# Mutations in a minibinder against a bacterial N-acetyltransferase domain

The binder covered a surface of a bacterial N-acetyltransferase domain-containing protein formed by two helices and the neighbouring strands and loops, where aromatic side chains lay among charged ones. All structures and binding effects described here were computed, and none were measured.

Target sequence: MVSIIQMKLEDSYRIHDIDRSETIDLIYKCKNGVLEEITAGHECPNWKEDDYYEIISRYEYELKNGGTAFGAYNGDKLVGFGVLAHKFRGKENNQLQIDLMYVTREYRRQGIGSQILDALSKVAIQKGAKYLYISSTETNSAVKFYSSYGSTITSEIDEELFEKEPYDIHMIKKL

Starting binder sequence: NEIERMIKILKRILRRIQMRAKERSGGKVDEFSYDVNRYMTPEERKIARILRIRIKILKRILYQ

Modelled complex:
Amino acid sequence: MVSIIQMKLEDSYRIHDIDRSETIDLIYKCKNGVLEEITAGHECPNWKEDDYYEIISRYEYELKNGGTAFGAYNGDKLVGFGVLAHKFRGKENNQLQIDLMYVTREYRRQGIGSQILDALSKVAIQKGAKYLYISSTETNSAVKFYSSYGSTITSEIDEELFEKEPYDIHMIKKL
Amino acid sequence: NEIERMIKILKRILRRIQMRAKERSGGKVDEFSYDVNRYMTPEERKIARILRIRIKILKRILYQ
Repeated sequence: MVSIIQMKLEDSYRIHDIDRSETIDLIYKCKNGVLEEITAGHECPNWKEDDYYEIISRYEYELKNGGTAFGAYNGDKLVGFGVLAHKFRGKENNQLQIDLMYVTREYRRQGIGSQILDALSKVAIQKGAKYLYISSTETNSAVKFYSSYGSTITSEIDEELFEKEPYDIHMIKKL
Repeated sequence: NEIERMIKILKRILRRIQMRAKERSGGKVDEFSYDVNRYMTPEERKIARILRIRIKILKRILYQ
């Protein structure tokens, strides 16, 4: 059985349990608020050591600065996790970003991502956020996941996040 | 192979820009986080954007 548990700073090593690999058949490109489908065919392989290092560094940075993490566990194995960033965003300073969101390959499409987002959303509400800001990778799987969770394309692009990820689909979810 | 080597070179250049920015912040930001860009020069920000895009494109070519 999978349990949703708040993760601590010292749990960052558990991220090595995640297999992020996936087959990507379709991606999206956002132009003027409209998604265009682009056929793509490739395997995105699992993270290499330098990728894990980057993800762990970002995880630790957020938790050290007041961010929050939840993990999905099957026994003592991490099968998914998500991170709510600490920085408020938006013109009304009422949005919090989902900085990291991953479910290991074998556990996808079982509602685990939604359960993690539910836990993060509760913390976001407690902190006074009115929206989640999501910079979704442009893959069909990610965009569909966030859309099914109730996110829509935002007209209020965060310039800092867009500069880092201009190909992502930038979305917002009302809490 | 040649694509993998090129990705490594581009990542190294990007990492140097990110580390300089982190140093300017006094270590207050993470080099892989969005807020490191605030501590880049305008030219460094332009270069970093180009490098991120090229790395993404090269990875897609590599994995086809």

The 64-residue binder comprised two helices joined by a long loop. Each mutant was made from, and compared with, the best design available at that point, termed the parent sequence. All mutations were in the binder.

## R15I and I53M

R15, in the first helix, grazed target Y53, while I53, in the second, lay against target Y167. The predicted binding outlook was positive, and both mutations were kept. I15 had no stable contact, and M53 still lay against Y167. Flexible methionine may have fitted the ring better, but the contacts offered no clear explanation.

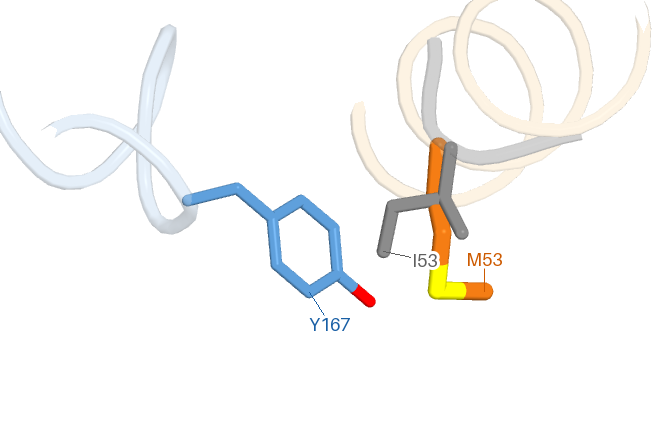
I53M beside target Y167, with the old side chain in gray, the new one in orange and target residues in blue. Here and below, any dashes link polar atoms that lie close in one sampled model; the text goes by what most predictions agree on, which may be fewer bonds.

## E4V and K56G

E4, in the first helix, brushed target K48. K56, in the second, formed a salt bridge with target E138 and rested on Y167. The pair rendered the binder more potent in the prediction and entered the parent sequence.

V4 made no lasting contact, and G56 only grazed Y167. Binder K11 lost its salt bridges to target D50 and D51, but binder R38 and R49 gained bridges to target E160 and E163, and M53 gained a backbone hydrogen bond to Y167. Removing the lysine may have let the second helix settle differently, although neither mutation was tested alone.

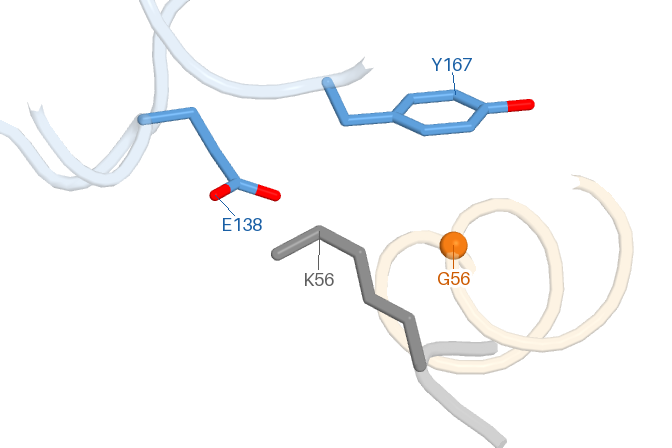
K56G with target E138 and Y167.

## R38E and L62Y

R38, in the loop, paired with target E160 and lay near the like-charged K87. L62, late in the second helix, contacted target H42. Against the parent sequence, this mutant lost heavily on predicted affinity and was discarded. Y62 still reached H42, but E38 placed a negative charge beside E160. Exchanging attraction for repulsion plausibly contributed, though the tyrosine may also have been costly.

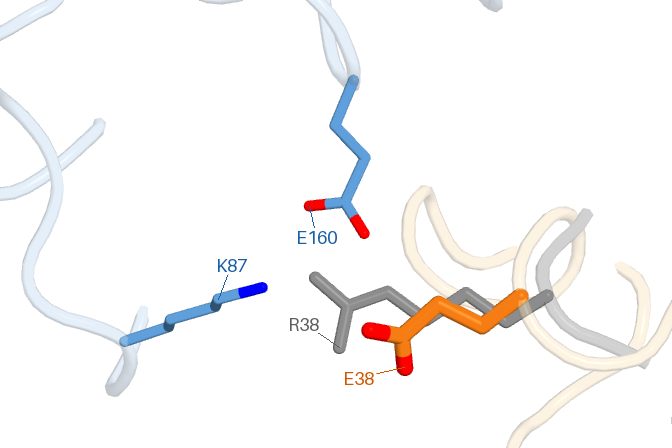
R38E with target K87 and E160.

## Y34N

Y34, in the loop, hydrogen-bonded to target E62 and lay against R89, E160 and L161. Swapping in asparagine left a stronger predicted binder, which became the parent sequence. N34 kept the L161 contact and hydrogen-bonded to target strand residues Q97 and D99, while binder S33 gained a backbone hydrogen bond to target K164. A compact amide, able to donate and accept hydrogen bonds, probably suited this polar site better than a large ring.

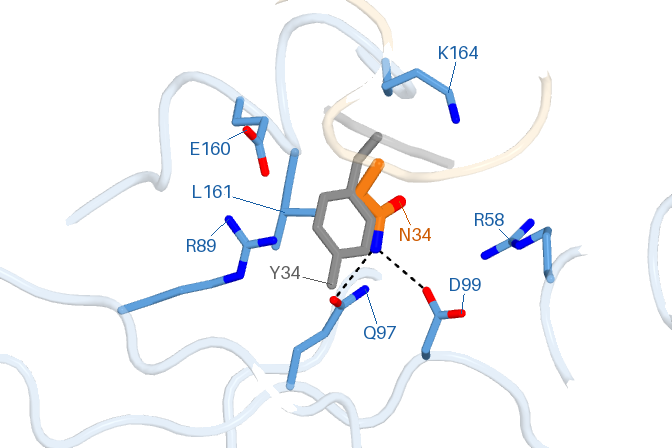
Y34N among target residues including Q97, D99 and L161.

## R38Q and L62A

In the new parent sequence, R38 only brushed target E160, and L62 still rested on target H42. The computed outlook was strongly negative, and the mutant was dropped. Q38 also brushed E160, while A62 scarcely reached H42. Binder Q64 lost contact with target I38, and binder D35 approached the like-charged E160. Poorer packing at the helix end, loss of positive charge near E160, or both could have been responsible.

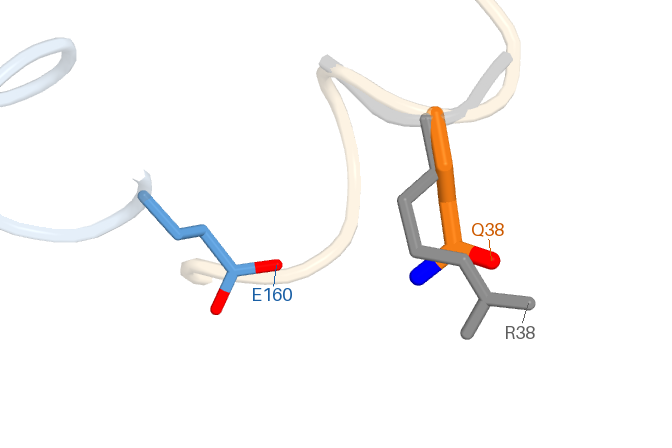
R38Q with target E160.

## D30I and N34Y

Loop residue D30 lay against target Y61, and N34 bonded to target Q97 and D99. These mutations rendered the binder far less potent in the model and were not kept. No reliable pose emerged, so new contacts could not be assigned. Restoring tyrosine reversed an earlier gain, but tyrosine had previously been compatible with a pose, suggesting that I30 played a part.

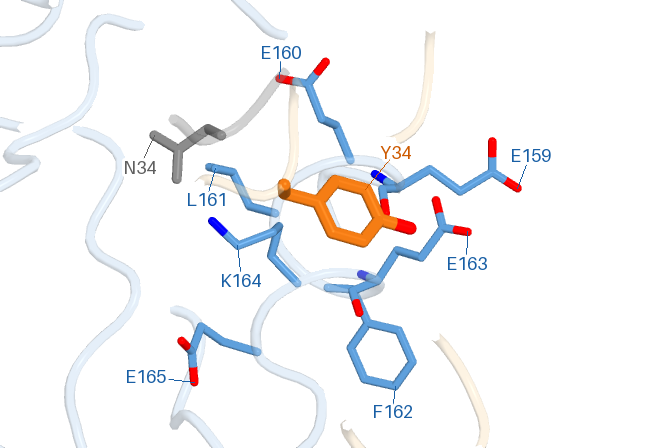
N34Y, overlaid on the parent pose, with target residues E159 to E165.

## R45V and I57V

Both positions were in the second helix, where R45 formed a salt bridge with target E163 and I57 grazed target Y167. The mutant roughly tied on predicted affinity, so the parent sequence stood. V57 still grazed Y167, and V45 had no persistent contact. Binder R49 took up a salt bridge with E163, perhaps compensating for the lost arginine.

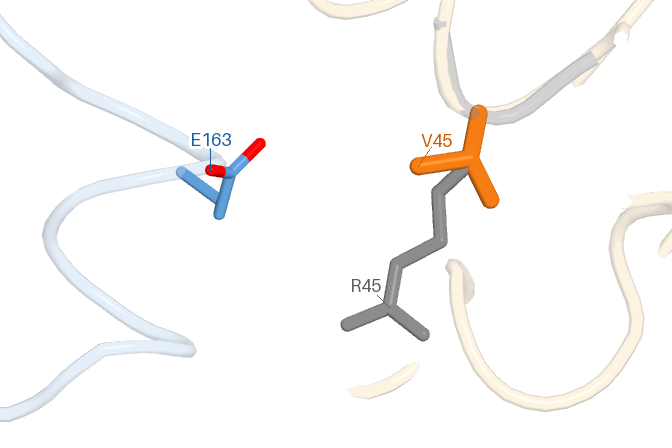
R45V with target E163.

## M53H and Y63E

M53 made a backbone hydrogen bond to target Y167. Y63, at the end of the second helix, lay on target I24, I27 and H42, with a main-chain hydrogen bond to G41. Introducing the pair left a much weaker predicted binder, which was rejected. H53 contacted and hydrogen-bonded to Y167. E63 retained the tyrosine's partners but brought a carboxylate near target E138. Charge on this largely hydrophobic patch was probably unfavourable, although the effect of H53 could not be separated.

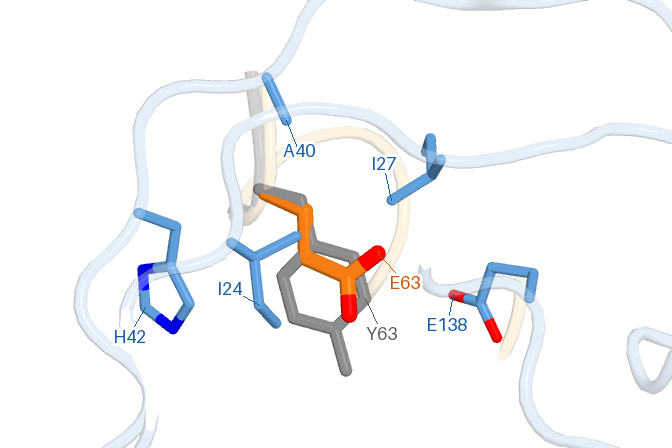
Y63E with target I24, I27, A40, H42 and E138.

## Y63N

This mutation changed only Y63, whose ring covered target I24, I27 and H42. The predicted outlook was sharply negative, and tyrosine was retained. N63 touched only H42 and lacked the bond to target G41, while binder L62 also lost its H42 contact. The large aromatic side chain appeared to anchor the helix end in a way that a small polar one could not.

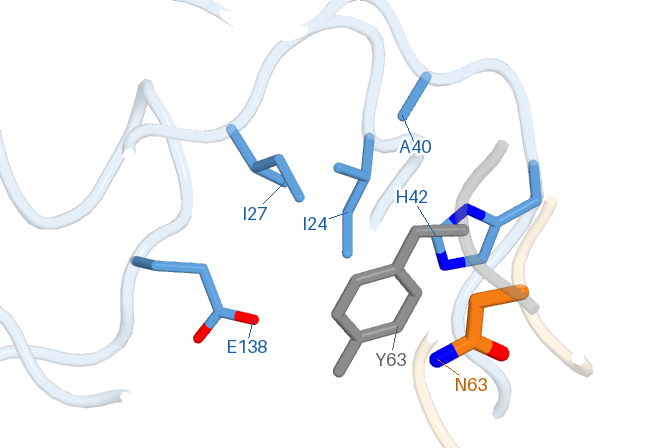
Y63N with target I24, I27, A40, H42 and E138.

## I57V

I57, in the second helix, made only marginal contact with target Y167. Valine rendered the binder neither more nor less potent in the prediction and was not adopted. V57 was equally peripheral, so the missing methyl group probably mattered little. Binder S33 lost its bond to target K164 without evident cost.

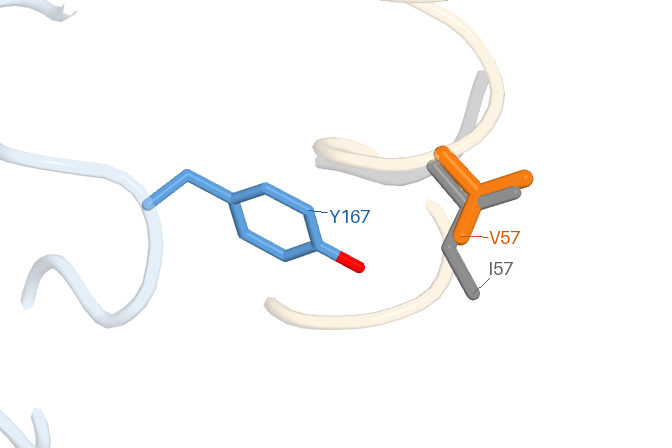
I57V with target Y167.

## R60I and L62M

R60, in the second helix, bridged to target E138 and lay against I27, Y167 and the like-charged K29. L62 contacted target H42. Predicted affinity was about level with that of the parent sequence, which was retained. I60 kept the I27 and Y167 contacts, and M62 kept H42. Losing the salt bridge may have been offset by relieving repulsion from K29, while the nonpolar packing largely survived.

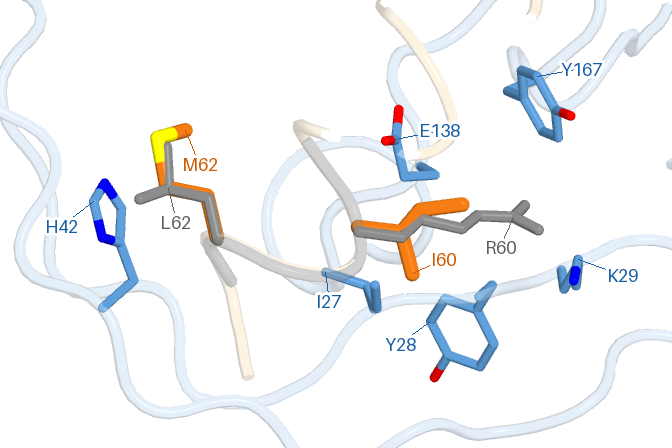
R60I and L62M with target residues including I27, K29, H42, E138 and Y167.

## F32E and R60Y

F32, in the loop, nestled against target Y53, E54 and R58, and its backbone bonded to K164. R60 spanned target I27, K29, E138 and Y167. The substitutions left a far weaker binder in the model and were discarded. No dependable pose was obtained. Replacing a packed ring with an acid near E54 may have dislodged the loop, but a contribution from Y60 could not be excluded.

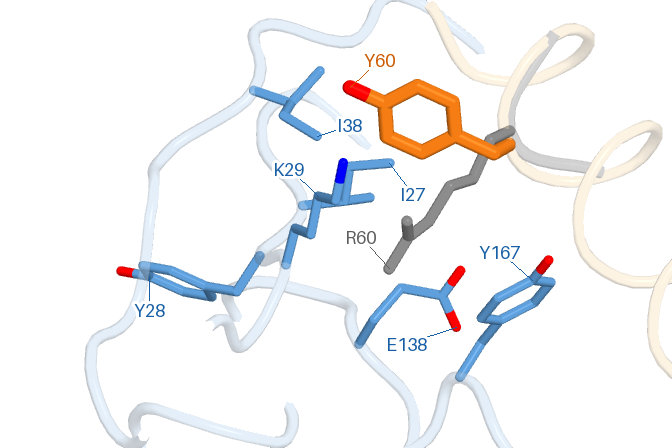
R60Y, overlaid on the parent pose, with target residues including I27, K29, E138 and Y167.

## D30N and N34H

In the loop, D30 touched target Y61, and N34 engaged target Q97, D99 and L161. The computed outlook was negative, and neither mutation was carried forward. N30 contacted target S57 as well as Y61, and H34 kept all of the asparagine's partners, although binder S33 lost its bond to target K164. These contacts did not readily explain the decline. The bulkier imidazole or the lost charge may have subtly altered the loop.

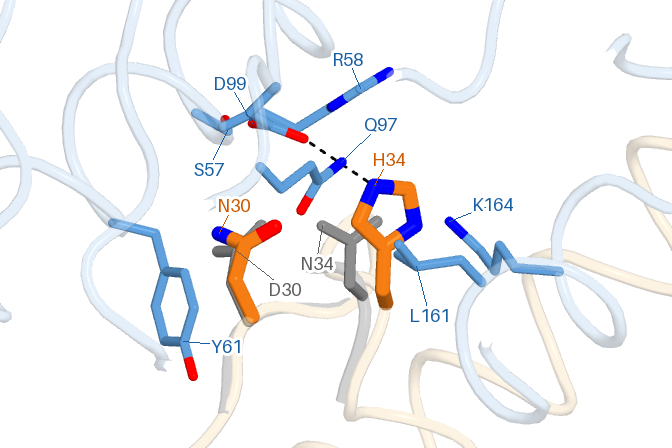
D30N and N34H with target residues including S57, Y61, Q97, D99 and L161.

## R45N and M53F

R45 paired with target E163, and the M53 backbone bonded to target Y167. The mutations rendered the binder much less potent in the prediction and were rejected. N45 had no stable contact, whereas F53 kept the backbone bond and lay against target P166 and Y167. Since valine had been tolerated at position 45, the lost salt bridge alone seemed an insufficient cause. The low helix propensity of asparagine or a rigid ring at position 53 may have contributed.

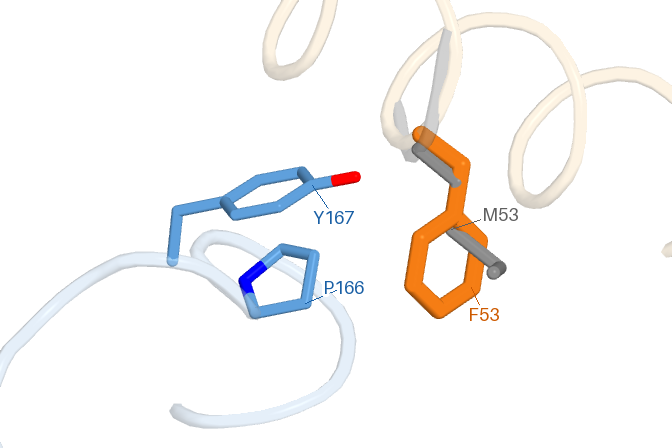
M53F with target P166 and Y167.

## F32V

The ring of loop residue F32 rested on target Y53, E54 and R58. The valine mutant lost to the parent sequence by a wide margin on predicted affinity and was set aside. V32 touched target E54, S57 and R58 and kept the backbone bond to K164, but no longer reached Y53. Hydrophobicity alone seemed insufficient here, and the reach and flat face of the ring were probably needed.

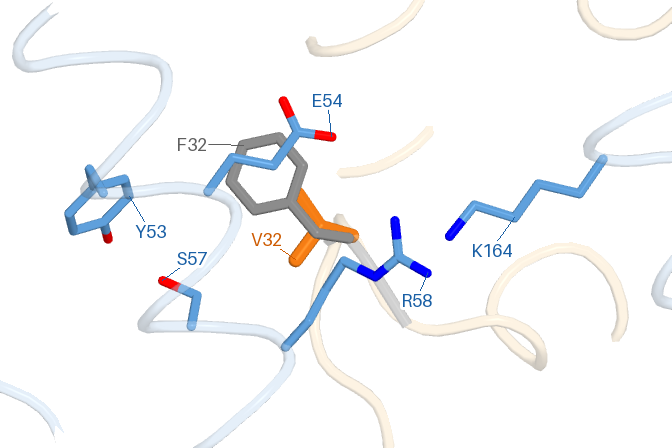
F32V with target Y53, E54, S57, R58 and K164.

## D30P and R54M

D30 lay against target Y61, while R54, in the second helix, had no consistent target contact. Swapping in both residues left a much weaker predicted binder, which was not pursued. The complex could not be modelled with confidence. Proline may have distorted the loop backbone, although R54M was not tested separately.

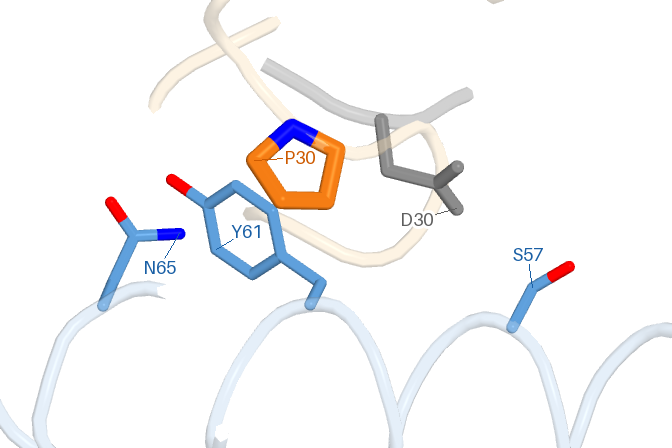
D30P, overlaid on the parent pose, with target S57, Y61 and N65.

## D30W

Only D30, the loop residue adjoining target Y61, was changed. The predicted outlook was strongly negative, and aspartate was kept. No trustworthy pose was found. Together with the isoleucine and proline mutants, this suggested that the loop needed a small polar residue here, since asparagine was the only replacement that preserved a pose.

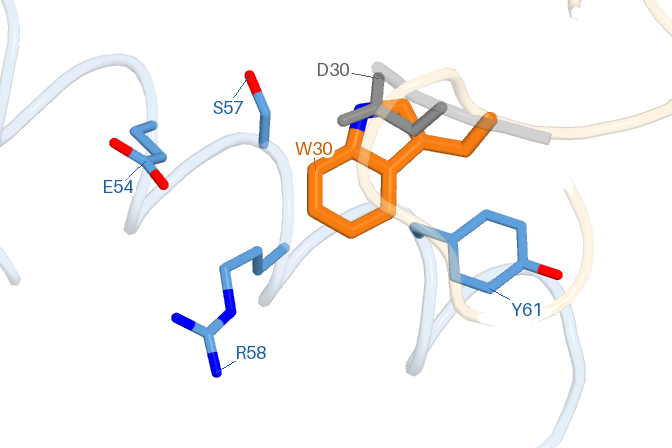
D30W with target E54, S57, R58 and Y61.

## Resulting design

The best design carried E4V, R15I, Y34N, I53M and K56G. Its predicted binding was far better than that of the starting binder, and its interface was modelled with confidence.

Final binder sequence: NEIVRMIKILKRILIRIQMRAKERSGGKVDEFSNDVNRYMTPEERKIARILRMRIGILKRILYQ

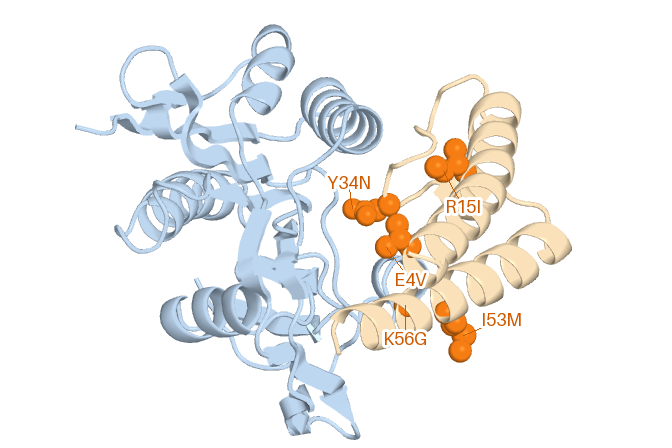
The whole complex, with the target in pale blue, the binder in pale orange and the changed side chains as orange spheres.

## What the predictions favoured

The predictions favoured two aromatic anchors on the binder: F32 against target Y53, E54 and R58, and Y63 against target I24, I27 and H42. Shrinking either was very costly. In the loop, they favoured a compact amide at position 34 for target Q97 and D99, and aspartate at position 30 beside target Y61.

Evidence along the second helix came mostly from paired mutations. It supported methionine at binder position 53 beside target Y167, glycine at 56, and leucine or methionine at 62 against target H42. Binder positions 45, 57 and 60 tolerated aliphatic replacements, so the salt bridges from R45 and R60 appeared individually dispensable, whereas both mutants lacking R38 fared much worse.

The changes to avoid, on these predictions, were bulky or nonpolar residues at binder position 30, rings at 34 and possibly 53, and acidic side chains near target E54, E138 or E160.